Biochemist: How does a binder cover greasy helical surface while accommodating the charged side chains around it? That is the problem posed by this DNA binding HTH domain-containing protein from Hyphomicrobiales.

Target: MTEPQPDQAALDQLVGLPIAEVERDLILATLRETGGNRTHAAAILGVAIRTLRNKIGAYAAEGHDVPEPPSSFVA

Starting 86-residue minibinder: SSLSKRRRRKLKRLVKRFKRIKRRISDRYIEKVERRLRKRKKKGEISEEEVEKAVKALKKILKRFEERAFETAEENVEEILEEEES

The predicted pose of the binder on its target:
Amino acid sequence: MTEPQPDQAALDQLVGLPIAEVERDLILATLRETGGNRTHAAAILGVAIRTLRNKIGAYAAEGHDVPEPPSSFVA
Amino acid sequence: SSLSKRRRRKLKRLVKRFKRIKRRISDRYIEKVERRLRKRKKKGEISEEEVEKAVKALKKILKRFEERAFETAEENVEEILEEEES
Repeated sequence: MTEPQPDQAALDQLVGLPIAEVERDLILATLRETGGNRTHAAAILGVAIRTLRNKIGAYAAEGHDVPEPPSSFVA
Repeated sequence: SSLSKRRRRKLKRLVKRFKRIKRRISDRYIEKVERRLRKRKKKGEISEEEVEKAVKALKKILKRFEERAFETAEENVEEILEEEES
């Protein structure tokens, strides 16, 4: 009764599409909404803070605009 | 305290904004994927049925991730609020 691999055939059509772009966009948008607060962004995104910092560093190296951490001197 | 209540409201609103952002990004991505698949259909590389199945599969995957992400965001933010209030 179970159809062999119809979901796999459909998923094969998704191969090569930029799913990493979705992840990056979500991370950066969430980080902007927290005002650059990496701890809050990591919690909301459900990722470890070390993982988030690594990804943000990679995005900056790729030339993406990464929000700076909140400053204690900003009023 | 009033400061503690203000931070709780701010973080709760942030989770609501996160949910909207994630849905918006997912919808835009689905649109991009569908456009790319329909170009392949026009080239005769795939059928209309394959386009529809792939888009349906993508929506199902993203919805499952969305449900888990919302649940996680709410739980993790609540943990932050408990730590900051204690």

Structural biologist: The binder lays two helices across that surface. Every structure and every gain, loss or lack of change here is computed, not measured.

Biochemist: In the binder's second helix, Ile61 grazes target Leu11. What does Ile61→Arg do?

Structural biologist: Predicted affinity increases, and the edit stays. The binder shifts and loses contacts with target Gln13 and Leu17, while Arg61 finds no steady partner, so the contacts don't explain the gain.

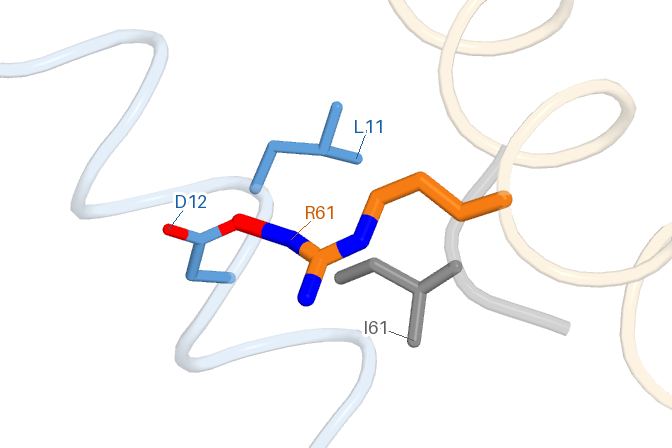
Ile61→Arg near target Leu11 and Asp12, with the old side chain gray, the new orange and target residues blue. Here and below, any dashes link polar atoms that lie close in one sampled model; the text follows the consensus of the predictions, so the two can differ.

Biochemist: And Val33→Lys, at a first-helix position now without steady target contact?

Structural biologist: Predicted affinity decreases sharply, and no reliable pose emerges. A long, charged side chain may fit poorly near the target's nonpolar surface.

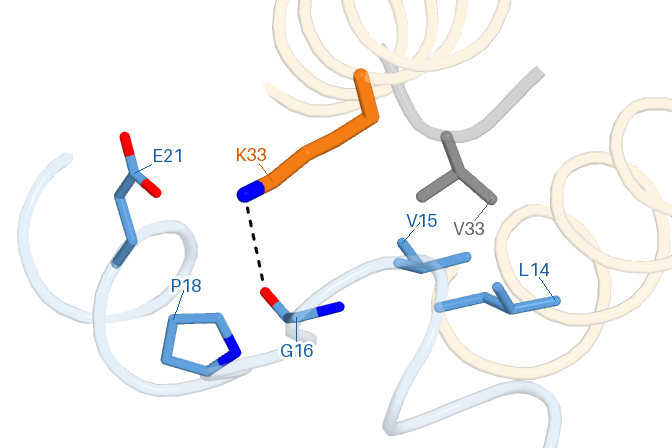
Val33→Lys near target Val15, Pro18 and Glu21.

Biochemist: What about Leu11→Met, Phe18→Val and Thr72→Ala? Binder Leu11 rests on target His40, Phe18 meets target Leu26 and Ile44, and Thr72 brushes target Ala43 and Gly46.

Structural biologist: Together they increase predicted affinity and carry forward. Met11 keeps His40, Val18 meets target Thr30 and Ile44, and Ala72 skims Gly46. The binder resettles, bringing Arg61 onto target Ile19 and Phe65 onto Leu26. That seating may help, but no single edit can take credit.

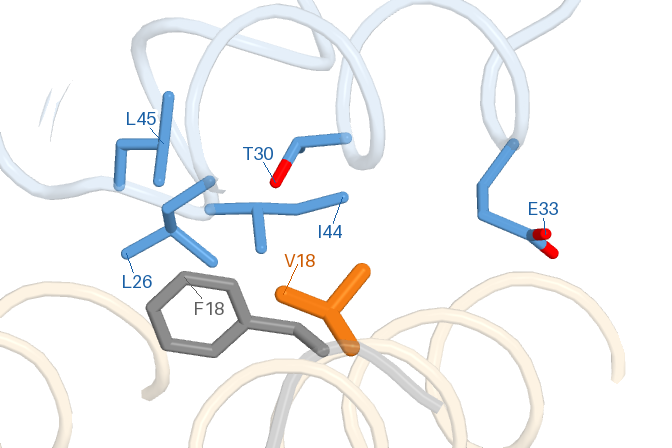
Phe18→Val among target Leu26, Thr30 and Ile44.

Biochemist: In the first helix, Ile25 lies against target Val22, Asp25 and Leu26. Tyr29 covers target Leu17, Pro18, Ile19 and Val22, hydrogen-bonding to Leu17's backbone. What follows from Ile25→Val with Tyr29→Leu?

Structural biologist: A large decrease in predicted affinity, with no dependable placement. Both side chains shrink and the hydroxyl disappears, plausibly loosening the central packing.

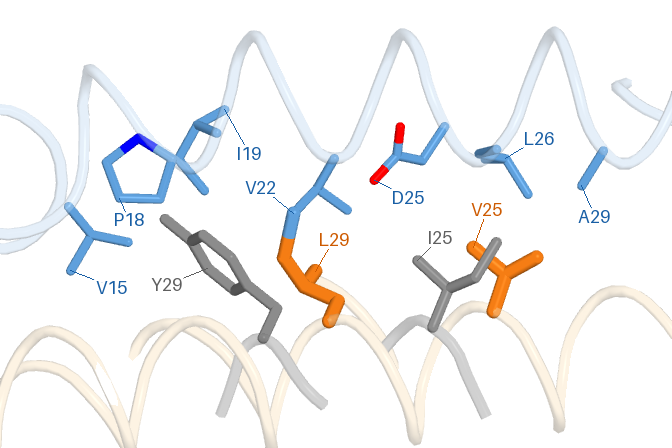
Tyr29→Leu and Ile25→Val near target Pro18, Val22 and Leu26.

Biochemist: Farther along, binder Lys32 touches target Leu17, and Leu37 touches target Leu14 and Val15. How do Lys32→Val and Leu37→Trp fare?

Structural biologist: Predicted affinity decreases steeply, leaving the pose uncertain. Tryptophan may be too bulky, or valine may weaken the helix.

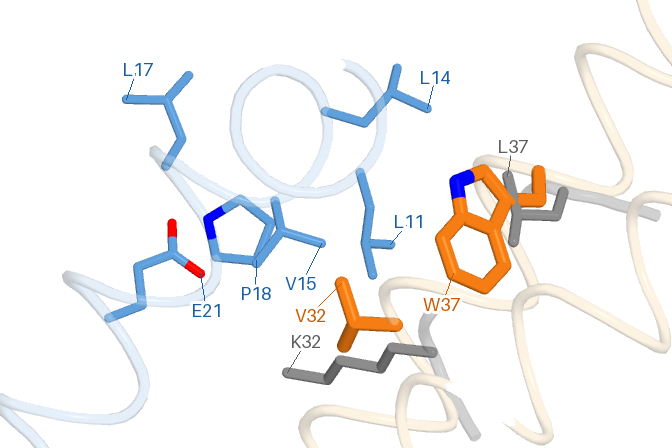
Leu37→Trp and Lys32→Val near target Leu14, Val15 and Leu17.

Biochemist: Near the binder's end, Glu84 hydrogen-bonds to target His40. What about Glu84→Asn?

Structural biologist: This edit greatly decreases predicted affinity. Asn84 only brushes His40, and binder Arg17 loses its packing against target Glu33. The shorter, neutral amide probably cannot replace glutamate's reach and charge.

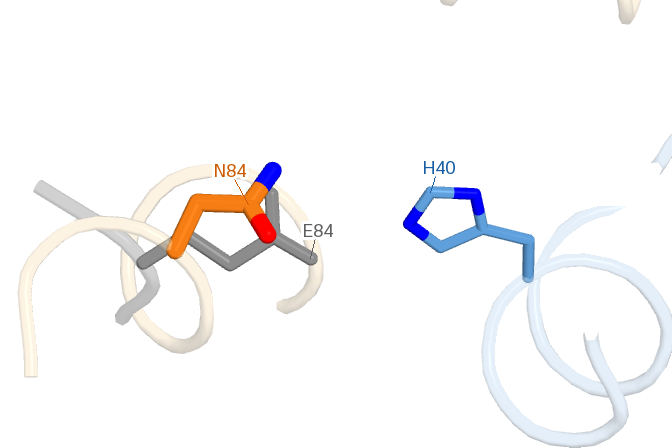
Glu84→Asn beside target His40.

Biochemist: Take Arg36→Asn, Leu37→Ile and, in the binder's loop, Ile46→Tyr. Arg36 skims target Val15 through Leu17, Leu37 contacts target Leu14 and Val15, and Ile46 grazes that same Leu14.

Structural biologist: Predicted affinity decreases. Ile37 meets target Leu11 and Leu14, Tyr46 also reaches the former, and Asn36 brushes the latter. Further contacts form elsewhere, so the contacts offer no clear explanation.

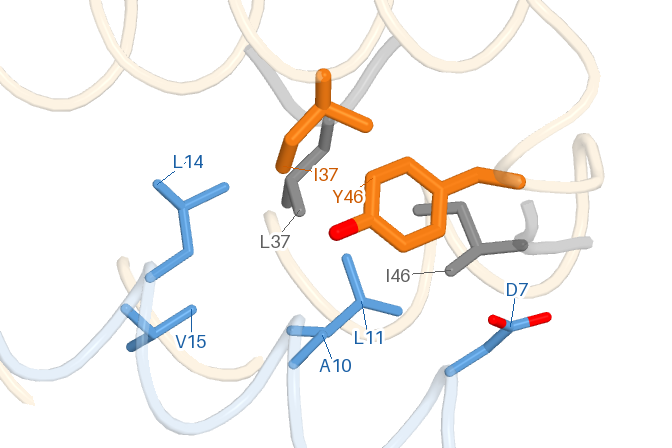
Leu37→Ile and Ile46→Tyr near target Leu11, Leu14 and Val15.

Biochemist: Binder Val15 sits on target Ile44, and Phe65 on target Leu26. Arg61 now touches target Gln8 and Ile19 and forms a salt bridge with Asp12. What of Val15→Ala, Arg61→Tyr and Phe65→Met?

Structural biologist: The variant shows a large decrease in predicted affinity and cannot be placed confidently. Losing the charge pair or trimming the cover over Ile44 could be responsible, but the effects aren't separable.

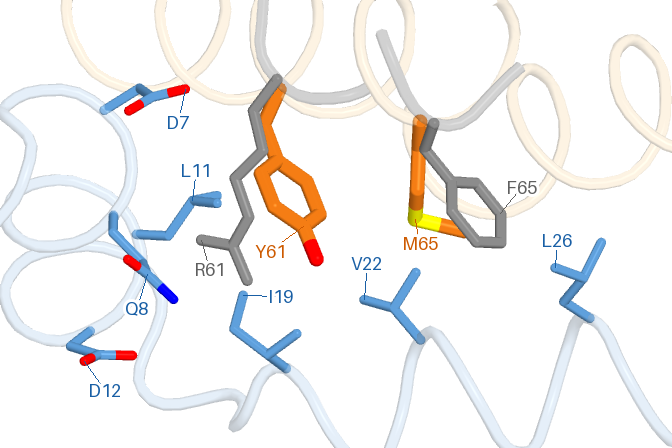
Arg61→Tyr and Phe65→Met near target Asp12, Ile19 and Leu26.

Biochemist: And Ile25→Tyr with Ala69→Val? Ile25 occupies the target's Val22, Asp25 and Leu26 patch, while second-helix Ala69 just reaches target Ile44 and Leu45.

Structural biologist: Predicted affinity decreases markedly, without a convincing pose. Either larger side chain might crowd the interface.

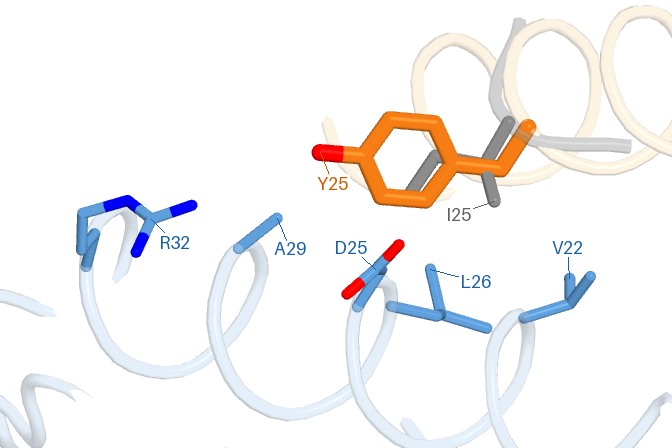
Ile25→Tyr against target Val22, Asp25 and Leu26.

Biochemist: Suppose Ile25→Val, on that same patch, comes with Lys32→Trp, where lysine touches target Leu17.

Structural biologist: Again predicted affinity decreases greatly and the arrangement is unresolved. Every variant altering Ile25 suffers, suggesting a close fit, although each carries another edit.

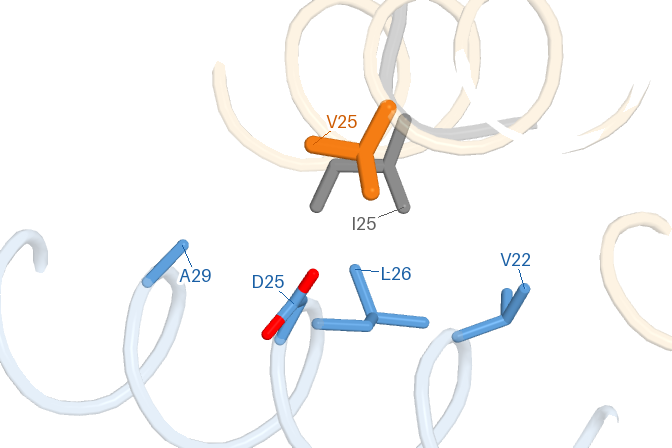
Ile25→Val, laid onto the earlier design's pose, near target Val22, Asp25 and Leu26.

Biochemist: What about reverting with Met11→Leu, Val18→Phe and Arg61→Ile? On the target, Met11 contacts His40, Val18 contacts Thr30 and Ile44, and Arg61 contacts Gln8, Asp12 and Ile19.

Structural biologist: Predicted affinity decreases heavily, and no pose is trustworthy. Only Ala72 still differs from the start, so it appears insufficient alone to sustain the gains.

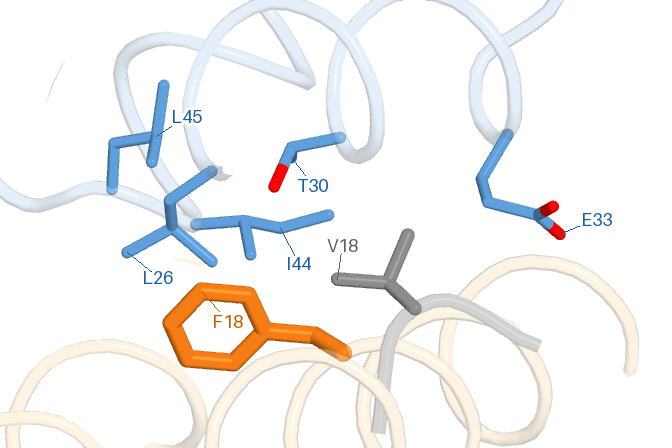
Val18→Phe among target Leu26, Thr30 and Ile44.

Biochemist: Binder Leu14 nestles against target Glu33, Thr34 and Ile44, and binder Ala54 grazes target Leu11. How do Leu14→Phe and Ala54→Val do?

Structural biologist: They bring a steep decrease in predicted affinity, with placement uncertain. Added bulk at either position may hold the binder off the target.

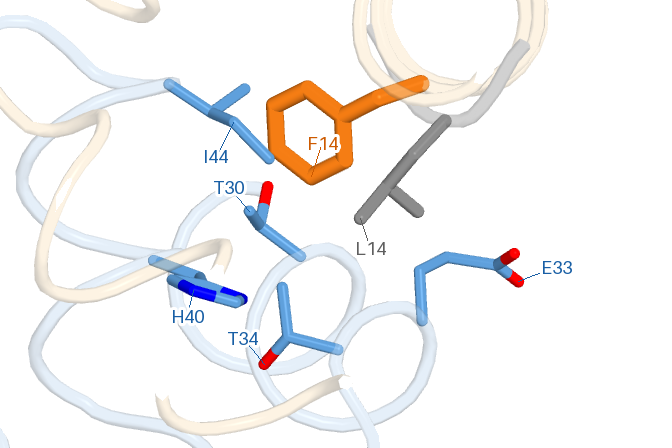
Leu14→Phe, overlaid on the earlier design's pose, near target Glu33, Thr34 and Ile44.

Biochemist: Glu31→Arg reverses a first-helix charge that has no steady target partner. What happens?

Structural biologist: Predicted affinity is essentially unchanged, and the edit isn't kept. Arg31 also lacks a partner, probably because it faces solvent.

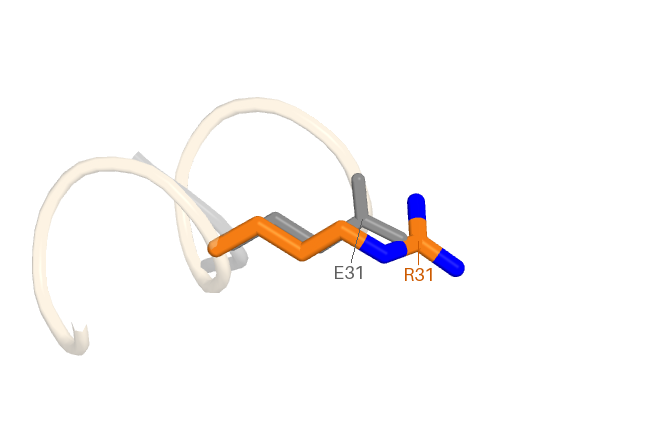
Glu31→Arg, with no target residue close enough to draw.

Biochemist: In the second helix, Ala73 sits against target Ile44. What does Ala73→Asn give?

Structural biologist: Predicted affinity decreases sharply. Yet Asn73 hydrogen-bonds to the backbone of target Ile44, Leu45 and Gly46. Those bonds may not repay the cost of stripping water from an amide and fitting it into a tight space.

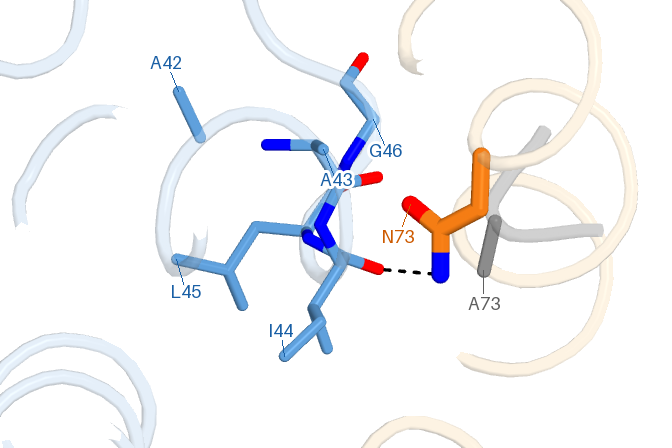
Ala73→Asn beside target Ile44, Leu45 and Gly46.

Biochemist: Two turns on, Ile80 lightly touches target Thr39, His40 and Ala43. And Ile80→Val?

Structural biologist: With this edit predicted affinity increases, making it the best design so far. Val80 settles on Thr39, while binder Met11 and Val77 gain target Ile44. A smaller side chain probably lets its neighbours approach.

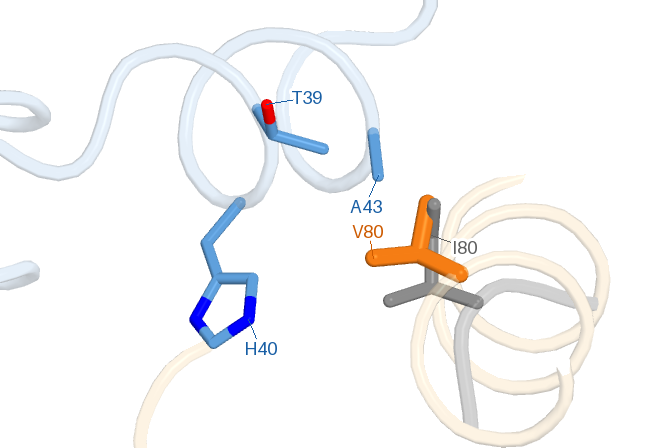
Ile80→Val beside target Thr39, His40 and Ala43.

Biochemist: What about Leu14→Lys with Ser26→Gly? Binder Leu14 currently contacts target Glu33 and Ile44, and Ser26 skims target Val22.

Structural biologist: Predicted affinity holds about level, and neither is retained. Lys14 keeps Glu33 but loses Ile44, and Gly26 has no steady contact. Lysine's charge near glutamate may offset the lost packing.

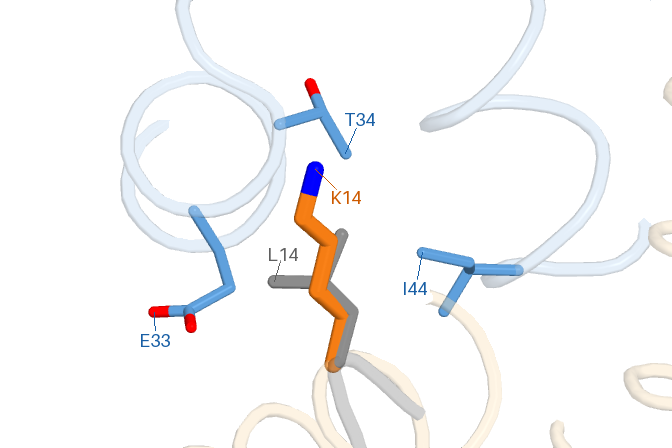
Leu14→Lys near target Glu33, Thr34 and Ile44.

Biochemist: In the second helix, Ala57 has no steady partner, while Phe65 now covers target Val22, Glu23 and Leu26. What do Ala57→Glu and Phe65→Met do?

Structural biologist: Predicted affinity increases, and both stay. Met65 lies across target Ile19, Val22 and Glu23, while Glu57 only grazes target Gln8, Leu11 and Val15. Binder Leu58 gains target Ile19, and Phe70 gains target Leu45. Flexible methionine may fit better here, but it is never tested alone and also appears in an earlier, much poorer variant.

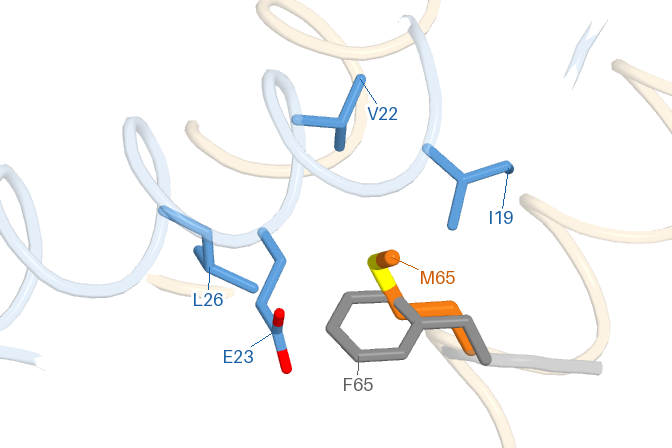
Phe65→Met among target Ile19, Val22, Glu23 and Leu26.

Biochemist: Binder Ala73 still rests on target Ile44. What about Ala73→Val?

Structural biologist: That decreases predicted affinity. Val73 keeps Ile44, but binder Val77 loses it and Phe70 loses target Leu45. Both valine and asparagine do worse than alanine, suggesting limited room.

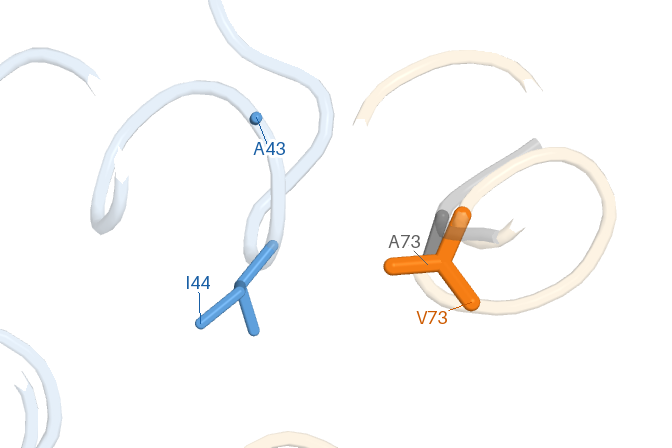
Ala73→Val beside target Ala43 and Ile44.

Biochemist: Which design is best overall?

Structural biologist: The one carrying Leu11→Met, Phe18→Val, Ala57→Glu, Ile61→Arg, Phe65→Met, Thr72→Ala and Ile80→Val. Its predicted affinity is far above the start's, and its interface is modelled confidently.

Final sequence: SSLSKRRRRKMKRLVKRVKRIKRRISDRYIEKVERRLRKRKKKGEISEEEVEKAVKELKKRLKRMEERAFEAAEENVEEVLEEEES

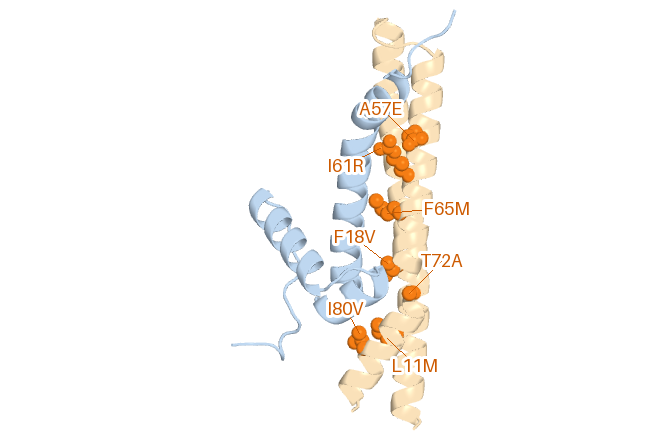
The final complex, with the target pale blue, the binder pale orange and side chains differing from the start as orange spheres.

Biochemist: So what does this target want from a binder?

Structural biologist: The predictions favor moderately sized nonpolar side chains over two patches. Binder Met11, Leu14, Val15, Val18, Ala73 and Val77 surround target Ile44, with compact Val80 nearby on target Thr39. Binder Ile25, Tyr29, Leu58, Leu62 and Met65 cover the target's Ile19, Val22 and Leu26 stretch.

Around those patches they favor long, charged partners: binder Arg61, Arg28 and Arg17 for target Asp12, Asp25 and Glu33 respectively, and binder Glu84 for target His40.

Single edits argue against enlarging binder Ala73, putting lysine at 33 or replacing Glu84 with asparagine. Combined edits caution, less firmly, against disturbing binder Ile25, Tyr29, Lys32 or Leu37. Overall, the predictions favor side chains that let both helices seat closely, and extra contacts alone do not ensure a gain.